# Reshaping a nanobody against small nuclear ribonucleoprotein E

The target is small nuclear ribonucleoprotein E from Fungi, and the binder is a nanobody. Residues are numbered sequentially along each chain as shown, not by an antibody numbering scheme.

Target sequence: MSVIMAIARAEVKSPLNPSNMSGSAKVTKIMVQPINLIFRFLQQRSKVQIWLYEQTDIRIEGRIIGFDEFMSLVLDEAAEVTIKDGKRRELGRILLKGDNISLLRGE

Starting nanobody sequence: QVKLEESGGGSVQTGGSLRLTCAASGRTSSIKFMGWFRQAPGKEREFVSGILVRSGITGYADSVKGRFTISRDNAKNTVDLQMNSLKPEDTAIYYCAARDRSIFPIDPEDYIYWGQGTQVTVSS

In silico complex, binder last:
Amino acid sequence: MSVIMAIARAEVKSPLNPSNMSGSAKVTKIMVQPINLIFRFLQQRSKVQIWLYEQTDIRIEGRIIGFDEFMSLVLDEAAEVTIKDGKRRELGRILLKGDNISLLRGE
Amino acid sequence: QVKLEESGGGSVQTGGSLRLTCAASGRTSSIKFMGWFRQAPGKEREFVSGILVRSGITGYADSVKGRFTISRDNAKNTVDLQMNSLKPEDTAIYYCAARDRSIFPIDPEDYIYWGQGTQVTVSS
């Protein structure tokens, strides 16, 4: 199971390796890979863990039940988990905008 | 309202190919996602393939990946499913489905427009 999904999406805006001149074409193909991984989680009904771009004291856990071309996710059984102490706040079904996601991994 | 009509089903030998077409009519501008499901005898309807209308992003069930190709013709409001290397386990009624949101779902309950289905039979 792949555990580093959001990093691959962000690499379009960040260099994979500043010295890797062959990376631009592969960076384009790597962008497509994050969608394929999200789709696999959707099909498997897997729980995922999601870290947020500007709120580093919590993570979101949930089951992906849909996504769009901007990597926005519809999550079911979603919960907010405080990283420091592991406290959970149940959120139910939510839409998480792709712009807010810094990292997505399977459980 | 949106109406979906499937065509192209039929019988073929193992290893053969078929091309299904789904034609949409009515308020087709409301369609944001189109896809294919199938239902074998005694089984539940299962996701086969789908396409986001605007972006063209496609997805495939693992059982058909590499053998089936979904494509869309925006001018004709049609979606095709090219099915290659067919196997007996692909035998099913194939349904076209659509929804009015640009979200990629795989559960049948998330779709609001359905065709009547077309039979695909793959013999050994």

Every structure and every binding outcome below is computed by a model, not measured at the bench, so whether any of these designs really binds is unknown.

## The CDR2 and CDR3 loops

The first design places alanine in place of Ser55, in the binder's CDR2 loop. The starting nanobody, which is the working design here, has no placement on the target that the model trusts, so no contact can be assigned to Ser55. The predicted effect on affinity is about nil, and the working design stays as it was. The placement remains uncertain, so the contacts cannot say why this loss of a small hydroxyl goes unnoticed.

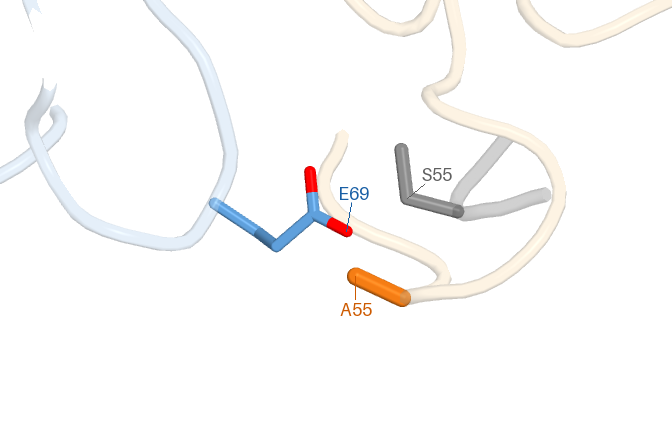
Alanine in place of Ser55, with the old side chain in gray, the new one in orange and the target's Glu69 in blue. Only one of the repeated predictions is pictured each time, with dashes for its possible hydrogen bonds; the description keeps to bonds found in a majority of the models.

The next design turns to CDR3, with aspartate in place of Ser102. This swaps a small neutral side chain for a negatively charged one, again at a position with no reliable contact to describe. The design ranks lower than the working design, and the change is dropped. With no trusted placement before or after, the reason stays open.

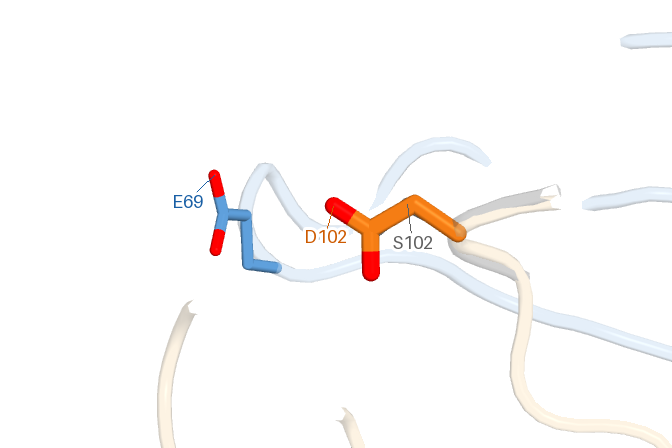
Aspartate in place of Ser102, with the target's Glu69 drawn.

Three changes come together in the following design: lysine in place of Leu52 and proline in place of Ile57, both in CDR2, and valine in place of Ile103 in CDR3. None of the three original residues has a dependable contact yet. Together they are predicted to weaken binding, and the starting sequence is kept. The blame cannot be divided among them, and the uncertain placement offers no explanation.

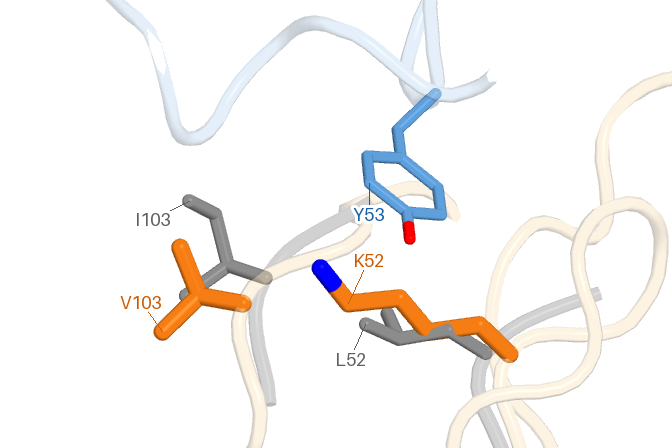
Lysine in place of Leu52 and valine in place of Ile103, with the old binder laid onto the new pose and the target's Tyr53 drawn.

## The tip and base of CDR3

Here a single change puts valine in place of Pro105, in CDR3. Pro105 has no contact that can be trusted. Predicted affinity increases by a large margin, and the valine is carried forward into a new working design. The model now places the nanobody with confidence, and Val105 lightly contacts the target's Ile65 and Gly66. Valine is nonpolar and lacks proline's rigid ring, which may let the loop settle, but contacts this slight do not account for the size of the gain.

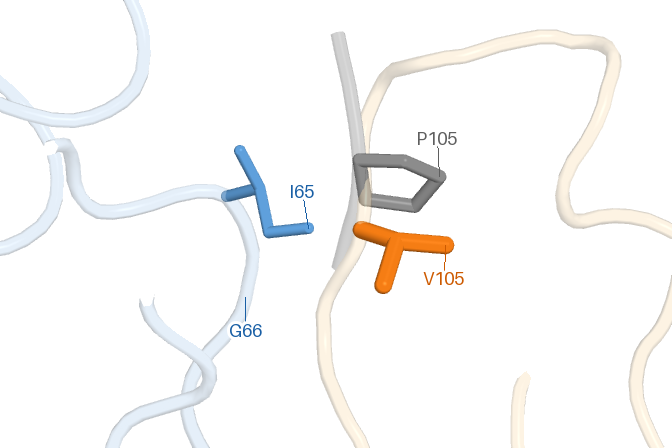
Valine in place of Pro105, with the target's Ile65 and Gly66 drawn.

Phenylalanine in place of Tyr111, further along CDR3, removes one hydroxyl group and keeps the aromatic ring. Tyr111 makes no lasting contact with the target. The design ranks higher, and Phe111 joins Val105 in the working design. The new side chain does not reach the target either, so the improvement has no explanation in the contacts.

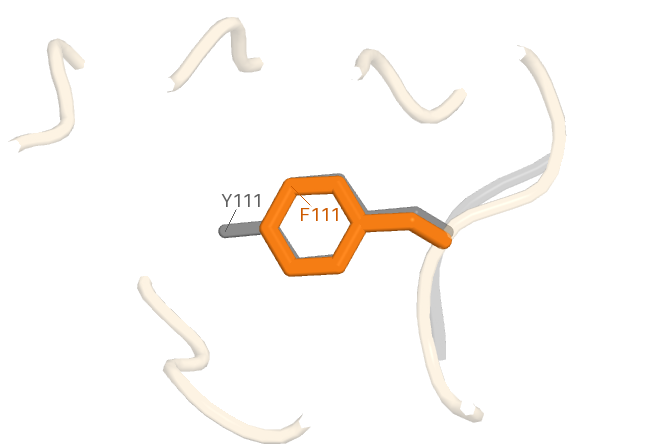
Phenylalanine in place of Tyr111, where no target residue is close enough to be drawn.

## CDR2 beside Glu69

The next design carries lysine in place of Leu52, glutamine in place of Ser55 and isoleucine in place of Val105. In the working design, Leu52 grazes the target's Asp68 and Glu69, Ser55 rests against Glu69, and Val105 lightly meets Ile65 and Gly66. The predicted effect of the trio is strongly negative, and none of it is kept. The confident placement disappears, leaving no new contacts to read. Two of the side chains become longer and one larger, so crowding is possible, but no single change can be held responsible.

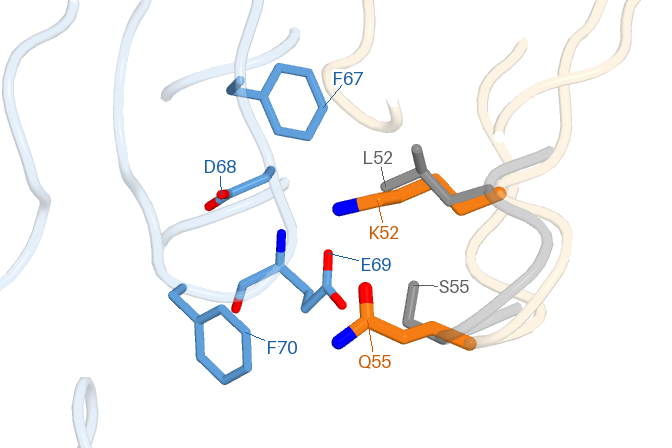
Glutamine in place of Ser55 and lysine in place of Leu52, laid onto the earlier design's pose, with the target's Phe67, Asp68, Glu69 and Phe70 drawn.

One change follows at a neighboring CDR2 position: glutamate in place of Ile57. Ile57 lies against the target's Glu69. Predicted affinity decreases sharply, and isoleucine stays. The model no longer finds a placement it trusts. A likely reason is that glutamate brings a negative charge towards a residue that is already negative, where isoleucine brings none.

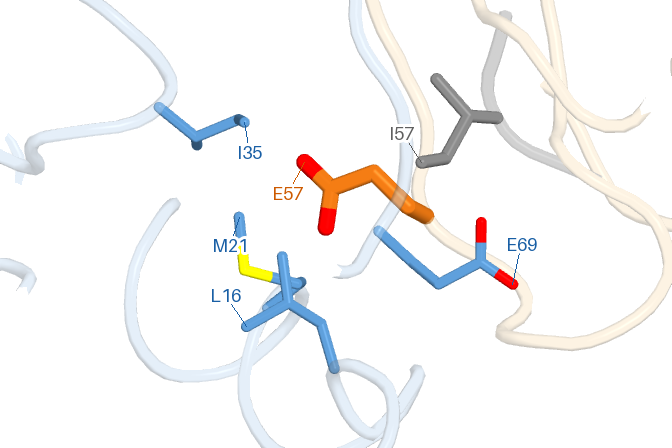
Glutamate in place of Ile57, with the target's Leu16, Met21, Ile35 and Glu69 drawn.

## Across both loops to Phe39 and Phe67

This design combines glutamate in place of Ile57, arginine in place of Gly59 and leucine in place of Phe104. Ile57 packs against the target's Glu69, and Gly59 just meets Phe39. Phe104, in CDR3, packs against Phe39 and Phe67 and also shares a backbone-to-backbone hydrogen bond with Phe67. The combination ranks far lower, with no reliable placement, and is set aside. Glutamate at position 57 gives a similarly large loss by itself, so this design says little about the arginine or the leucine.

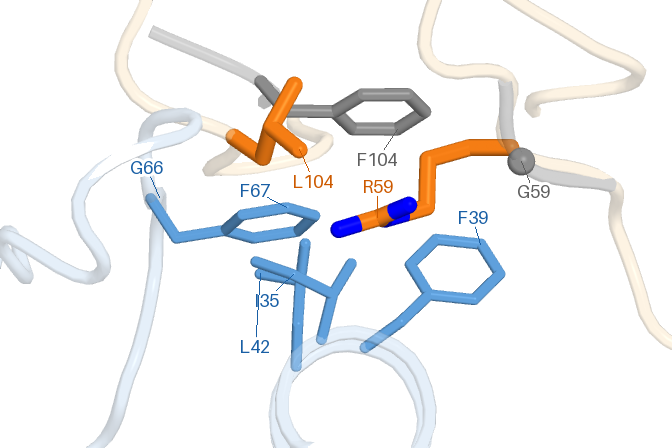
Leucine in place of Phe104 and arginine in place of Gly59, laid onto the earlier design's pose, with the target's Ile35, Phe39, Leu42, Gly66 and Phe67 drawn.

Gentler substitutions come next: valine in place of Leu52, valine in place of Ile57 and tyrosine in place of Phe104. The originals are the same Leu52 that brushes Asp68 and Glu69, the Ile57 against Glu69, and the Phe104 between Phe39 and Phe67. Even so, the set is predicted to weaken binding greatly, and the working design is unchanged. Its pose is no longer trusted. The valines are smaller and the tyrosine adds a polar hydroxyl, so a poorer fit is plausible, though which change matters is unresolved.

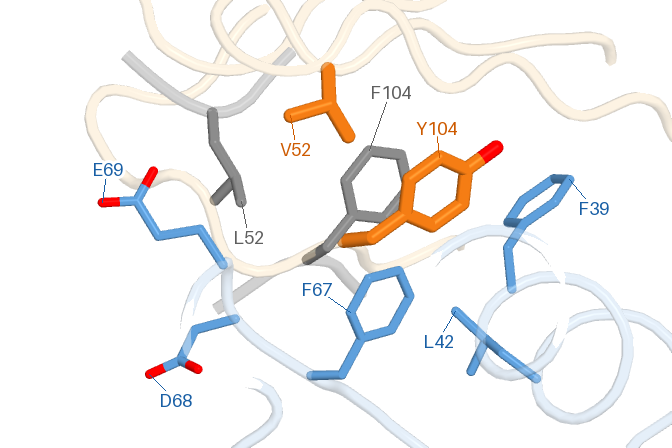
Tyrosine in place of Phe104 and valine in place of Leu52, with the target's Phe39, Leu42, Phe67, Asp68 and Glu69 drawn.

Charge is altered in the next design, which has serine in place of Arg54, proline in place of Gly59 and tyrosine in place of Asp107. The binder's Arg54 forms a salt bridge with the target's Glu69, Gly59 touches Phe39 slightly, and Asp107 forms a salt bridge with the target's Arg45. The model predicts a large drop in affinity and loses its confident placement, so all three changes are rejected. Replacing both charged residues with uncharged ones removes two favorable pairings, which may contribute, but the proline could matter as much.

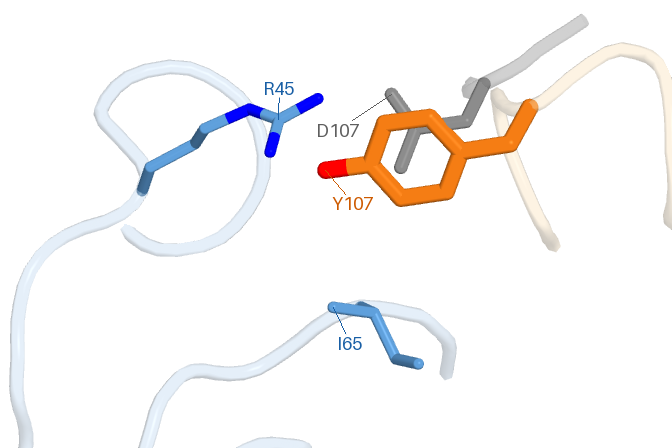
Tyrosine in place of Asp107, with the target's Arg45 and Ile65 drawn.

## Residues at the margins

Aspartate in place of Glu109 keeps the negative charge in CDR3 but shortens the side chain. Glu109 has no lasting contact with the target. The design ranks about level with the working design, which is retained. Asp109 makes no contact either, although the nearby salt bridge between the binder's Asp107 and the target's Arg45 is lost. That pairing therefore may not be decisive by itself.

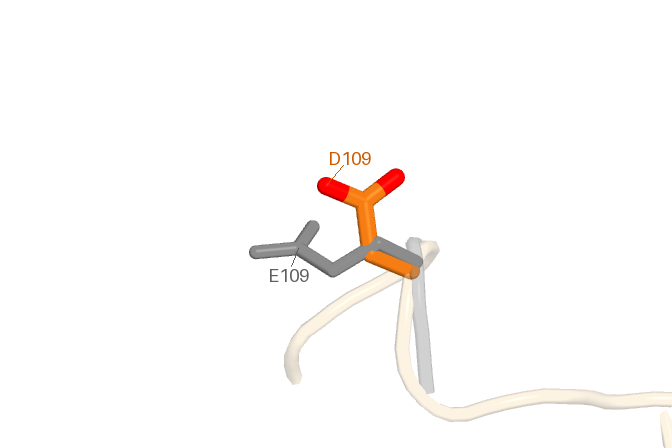
Aspartate in place of Glu109, where no target residue is close enough to be drawn.

In CDR1, arginine in place of Ser30 introduces a long, positively charged side chain. Ser30 has no steady contact with the target. Predicted affinity barely moves, and serine remains. The arginine finds no lasting partner, which fits a position that lies away from the target.

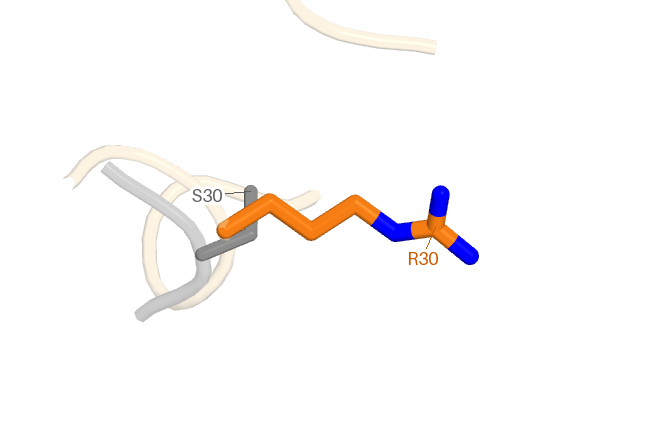
Arginine in place of Ser30, where no target residue is close enough to be drawn.

## Gly59 and its neighbors

Leucine in place of Gly59 is now tried alone. Gly59 makes only slight contact with the target's Phe39. The predicted effect is strongly negative, and glycine is kept. Yet Leu59 does pack against both Phe39 and Phe67. Elsewhere, the backbone hydrogen bond from the binder's Tyr60 to the target's Gln43 is lost, as is the salt bridge from Asp107 to Arg45, while the binder's Lys65 comes near the target's Arg40, which has the same charge. The larger side chain probably displaces its surroundings, so its own new contacts come at a price.

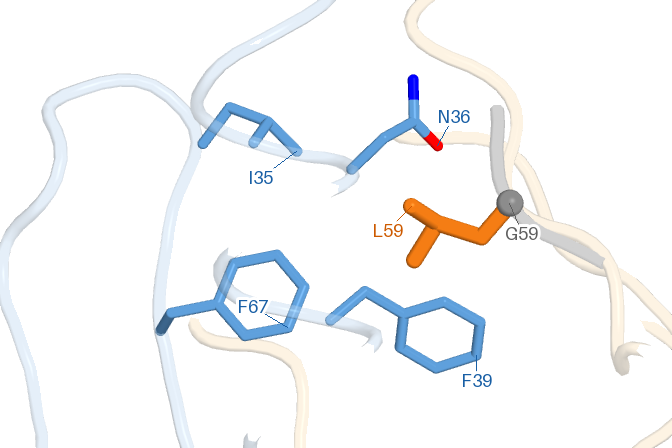
Leucine in place of Gly59, with the old binder laid onto the new pose and the target's Ile35, Asn36, Phe39 and Phe67 drawn.

Three changes then span both loops: tyrosine in place of Leu52, tyrosine in place of Arg54 and valine in place of Ile106. Leu52 lightly touches Asp68 and Glu69, Arg54 pairs with Glu69, and Ile106, in CDR3, packs against the target's Leu42 and Gln43. This design falls far below the working design, which continues unaltered, and its placement is not reliable. Losing the positive charge opposite Glu69 is one possible cause, but the three effects cannot be separated.

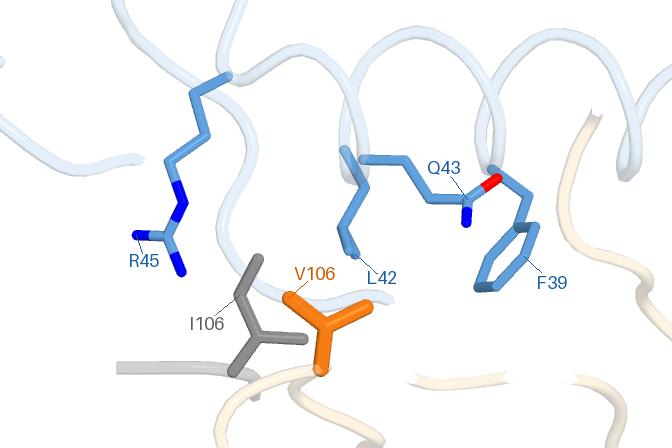
Valine in place of Ile106, with the target's Phe39, Leu42, Gln43 and Arg45 drawn.

## The nonpolar center of CDR3

Position 104 is next changed by itself, with aspartate in place of Phe104. The phenylalanine packs against the target's Phe39 and Phe67 and shares a backbone hydrogen bond with Phe67. The design is predicted to bind far more weakly, and Phe104 stays. No trusted placement survives. A small, charged side chain is a poor substitute for an aromatic one beside two target phenylalanines, which is the probable reason.

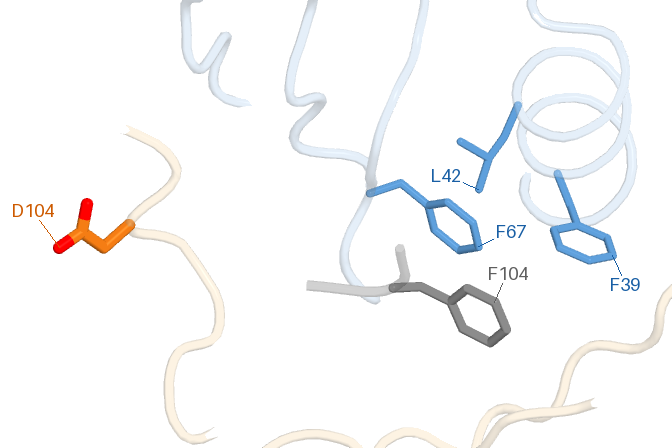
Aspartate in place of Phe104, laid onto the earlier design's pose, with the target's Phe39, Leu42 and Phe67 drawn.

One residue earlier, glycine takes the place of Ile103, whose side chain packs against the target's Gly66 and Phe67. Predicted affinity falls steeply, the model loses confidence in the pose, and isoleucine is retained. Glycine has no side chain to cover this nonpolar surface, which likely explains the loss.

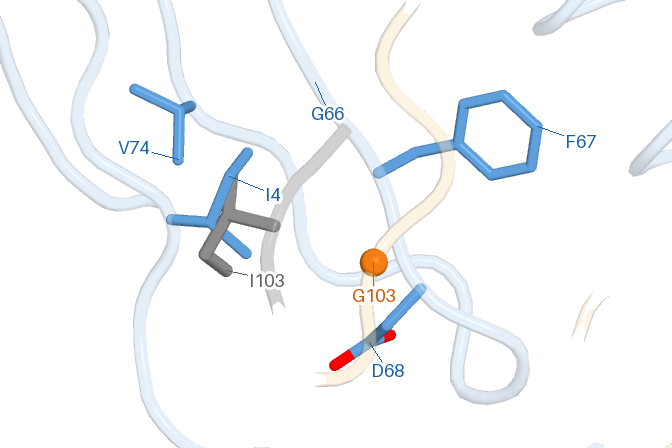
Glycine in place of Ile103, with the target's Ile4, Gly66, Phe67, Asp68 and Val74 drawn.

The same position then receives arginine in place of Ile103, trading a nonpolar side chain for a long, charged one. The starting contacts are again those with Gly66 and Phe67. The design ranks lower, a plain loss rather than a drastic one, and isoleucine is kept once more. Arg103 still packs against Gly66 and Phe67 and reaches Val74 as well. Contact alone is evidently not enough, perhaps because a charge sits less comfortably than isoleucine on a largely nonpolar surface.

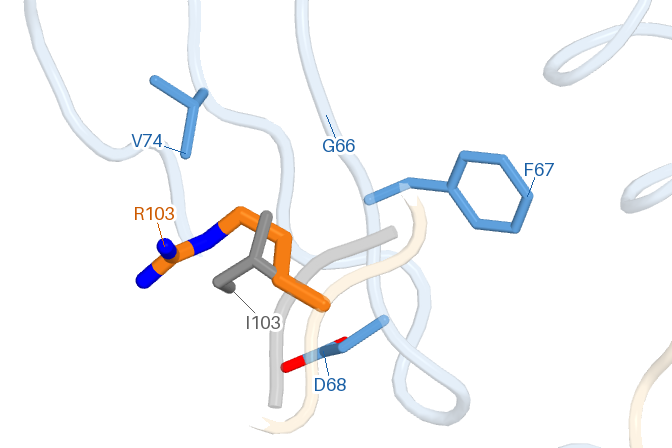
Arginine in place of Ile103, with the target's Gly66, Phe67, Asp68 and Val74 drawn.

## From CDR1 to the target's Arg93

The following design joins alanine in place of Phe33 in CDR1, alanine in place of Ser55 in CDR2, and glutamate in place of Asp110 in CDR3. Phe33 makes no lasting contact, Ser55 rests on Glu69, and Asp110 only just meets the target's Arg93. Together the changes are predicted to strengthen binding, and all three enter the working design alongside Val105 and Phe111. Ala55 still rests on Glu69, Ala33 touches nothing lasting, and Glu110 forms a salt bridge with Arg93. The binder's Asp62 also gains a salt bridge with the target's Arg40, although Lys65 now lies near that same arginine. Glutamate's longer reach towards a positive partner may help, but the gain belongs to the set.

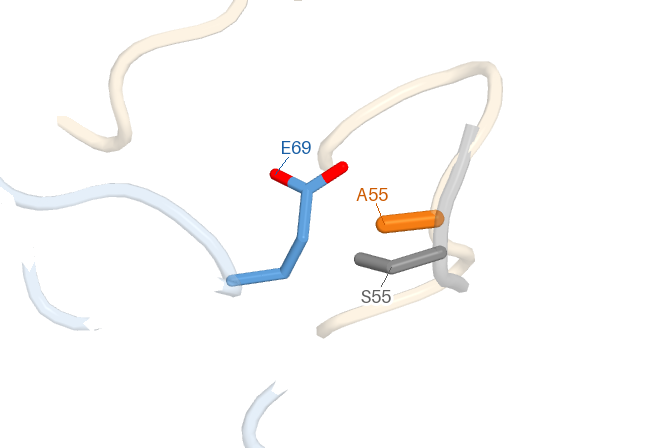
Alanine in place of Ser55, with the target's Glu69 drawn.

Proline in place of Phe104 returns to the center of CDR3. In the updated working design, Phe104 still packs against Phe39 and Phe67 and keeps its backbone hydrogen bond with Phe67. The predicted effect is a severe weakening, with no dependable placement, and the phenylalanine remains. Proline is smaller and not aromatic, so it probably cannot fill the same space between the target's rings.

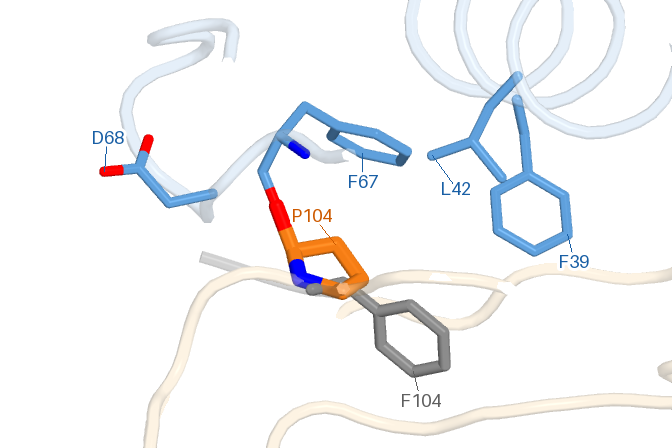
Proline in place of Phe104, with the target's Phe39, Leu42, Phe67 and Asp68 drawn.

The best design overall is therefore the working design with Ala33, Ala55, Val105, Glu110 and Phe111. It ranks far above the starting nanobody in predicted affinity, and its modelled interface is confident.

Final nanobody sequence: QVKLEESGGGSVQTGGSLRLTCAASGRTSSIKAMGWFRQAPGKEREFVSGILVRAGITGYADSVKGRFTISRDNAKNTVDLQMNSLKPEDTAIYYCAARDRSIFVIDPEEFIYWGQGTQVTVSS

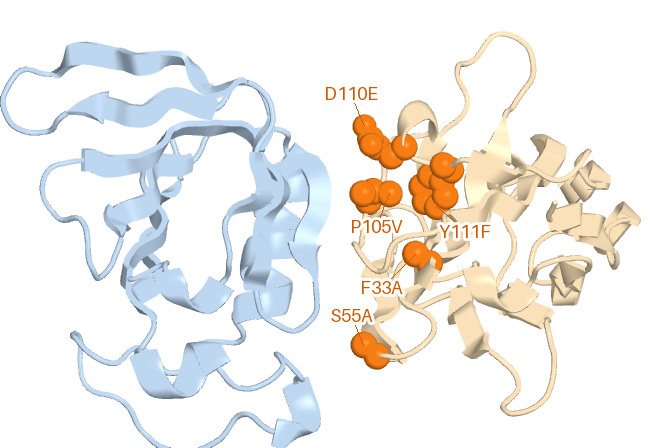
The whole final complex, with the target in pale blue, the binder in pale orange and the side chains that differ from the start as orange spheres.

## What this target wants from a binder

The predictions favor a nonpolar CDR3 center. Phe104 sits against the target's Phe39 and Phe67, and aspartate or proline there, each tested alone, brings a large predicted loss. Leucine and tyrosine were tried only in company, so they are not settled. Ile103 covers Gly66, Phe67, Asp68 and Val74 in the final model. Glycine is much worse there and arginine moderately worse, which favors a nonpolar side chain of real size. Ile106 packs against Leu42 and Gln43, but its replacement by valine was never isolated. At position 105, valine is strongly favored over proline, while isoleucine remains unresolved.

In CDR2, the predictions favor a nonpolar residue at position 57 and argue against glutamate beside the target's Glu69. Position 55 accepts a small side chain, serine or alanine. Position 59 favors glycine: leucine alone is costly even though it gains contacts. Leu52 and Arg54 were changed only in combinations, so their individual worth is unknown.

Around this center, the target offers positive charges that suit acidic partners: Arg40 for Asp62, Arg45 for Asp107 and Arg93 for Glu110. The evidence for these pairs is softer, since the Asp107 pairing can vanish with little predicted change and Glu110 arrived with two other changes. Lys65 near Arg40 is a remaining blemish, as like charges repel. The model favors keeping the nonpolar center intact, matching charges at the rim, and judging a new contact by what it costs its neighbors.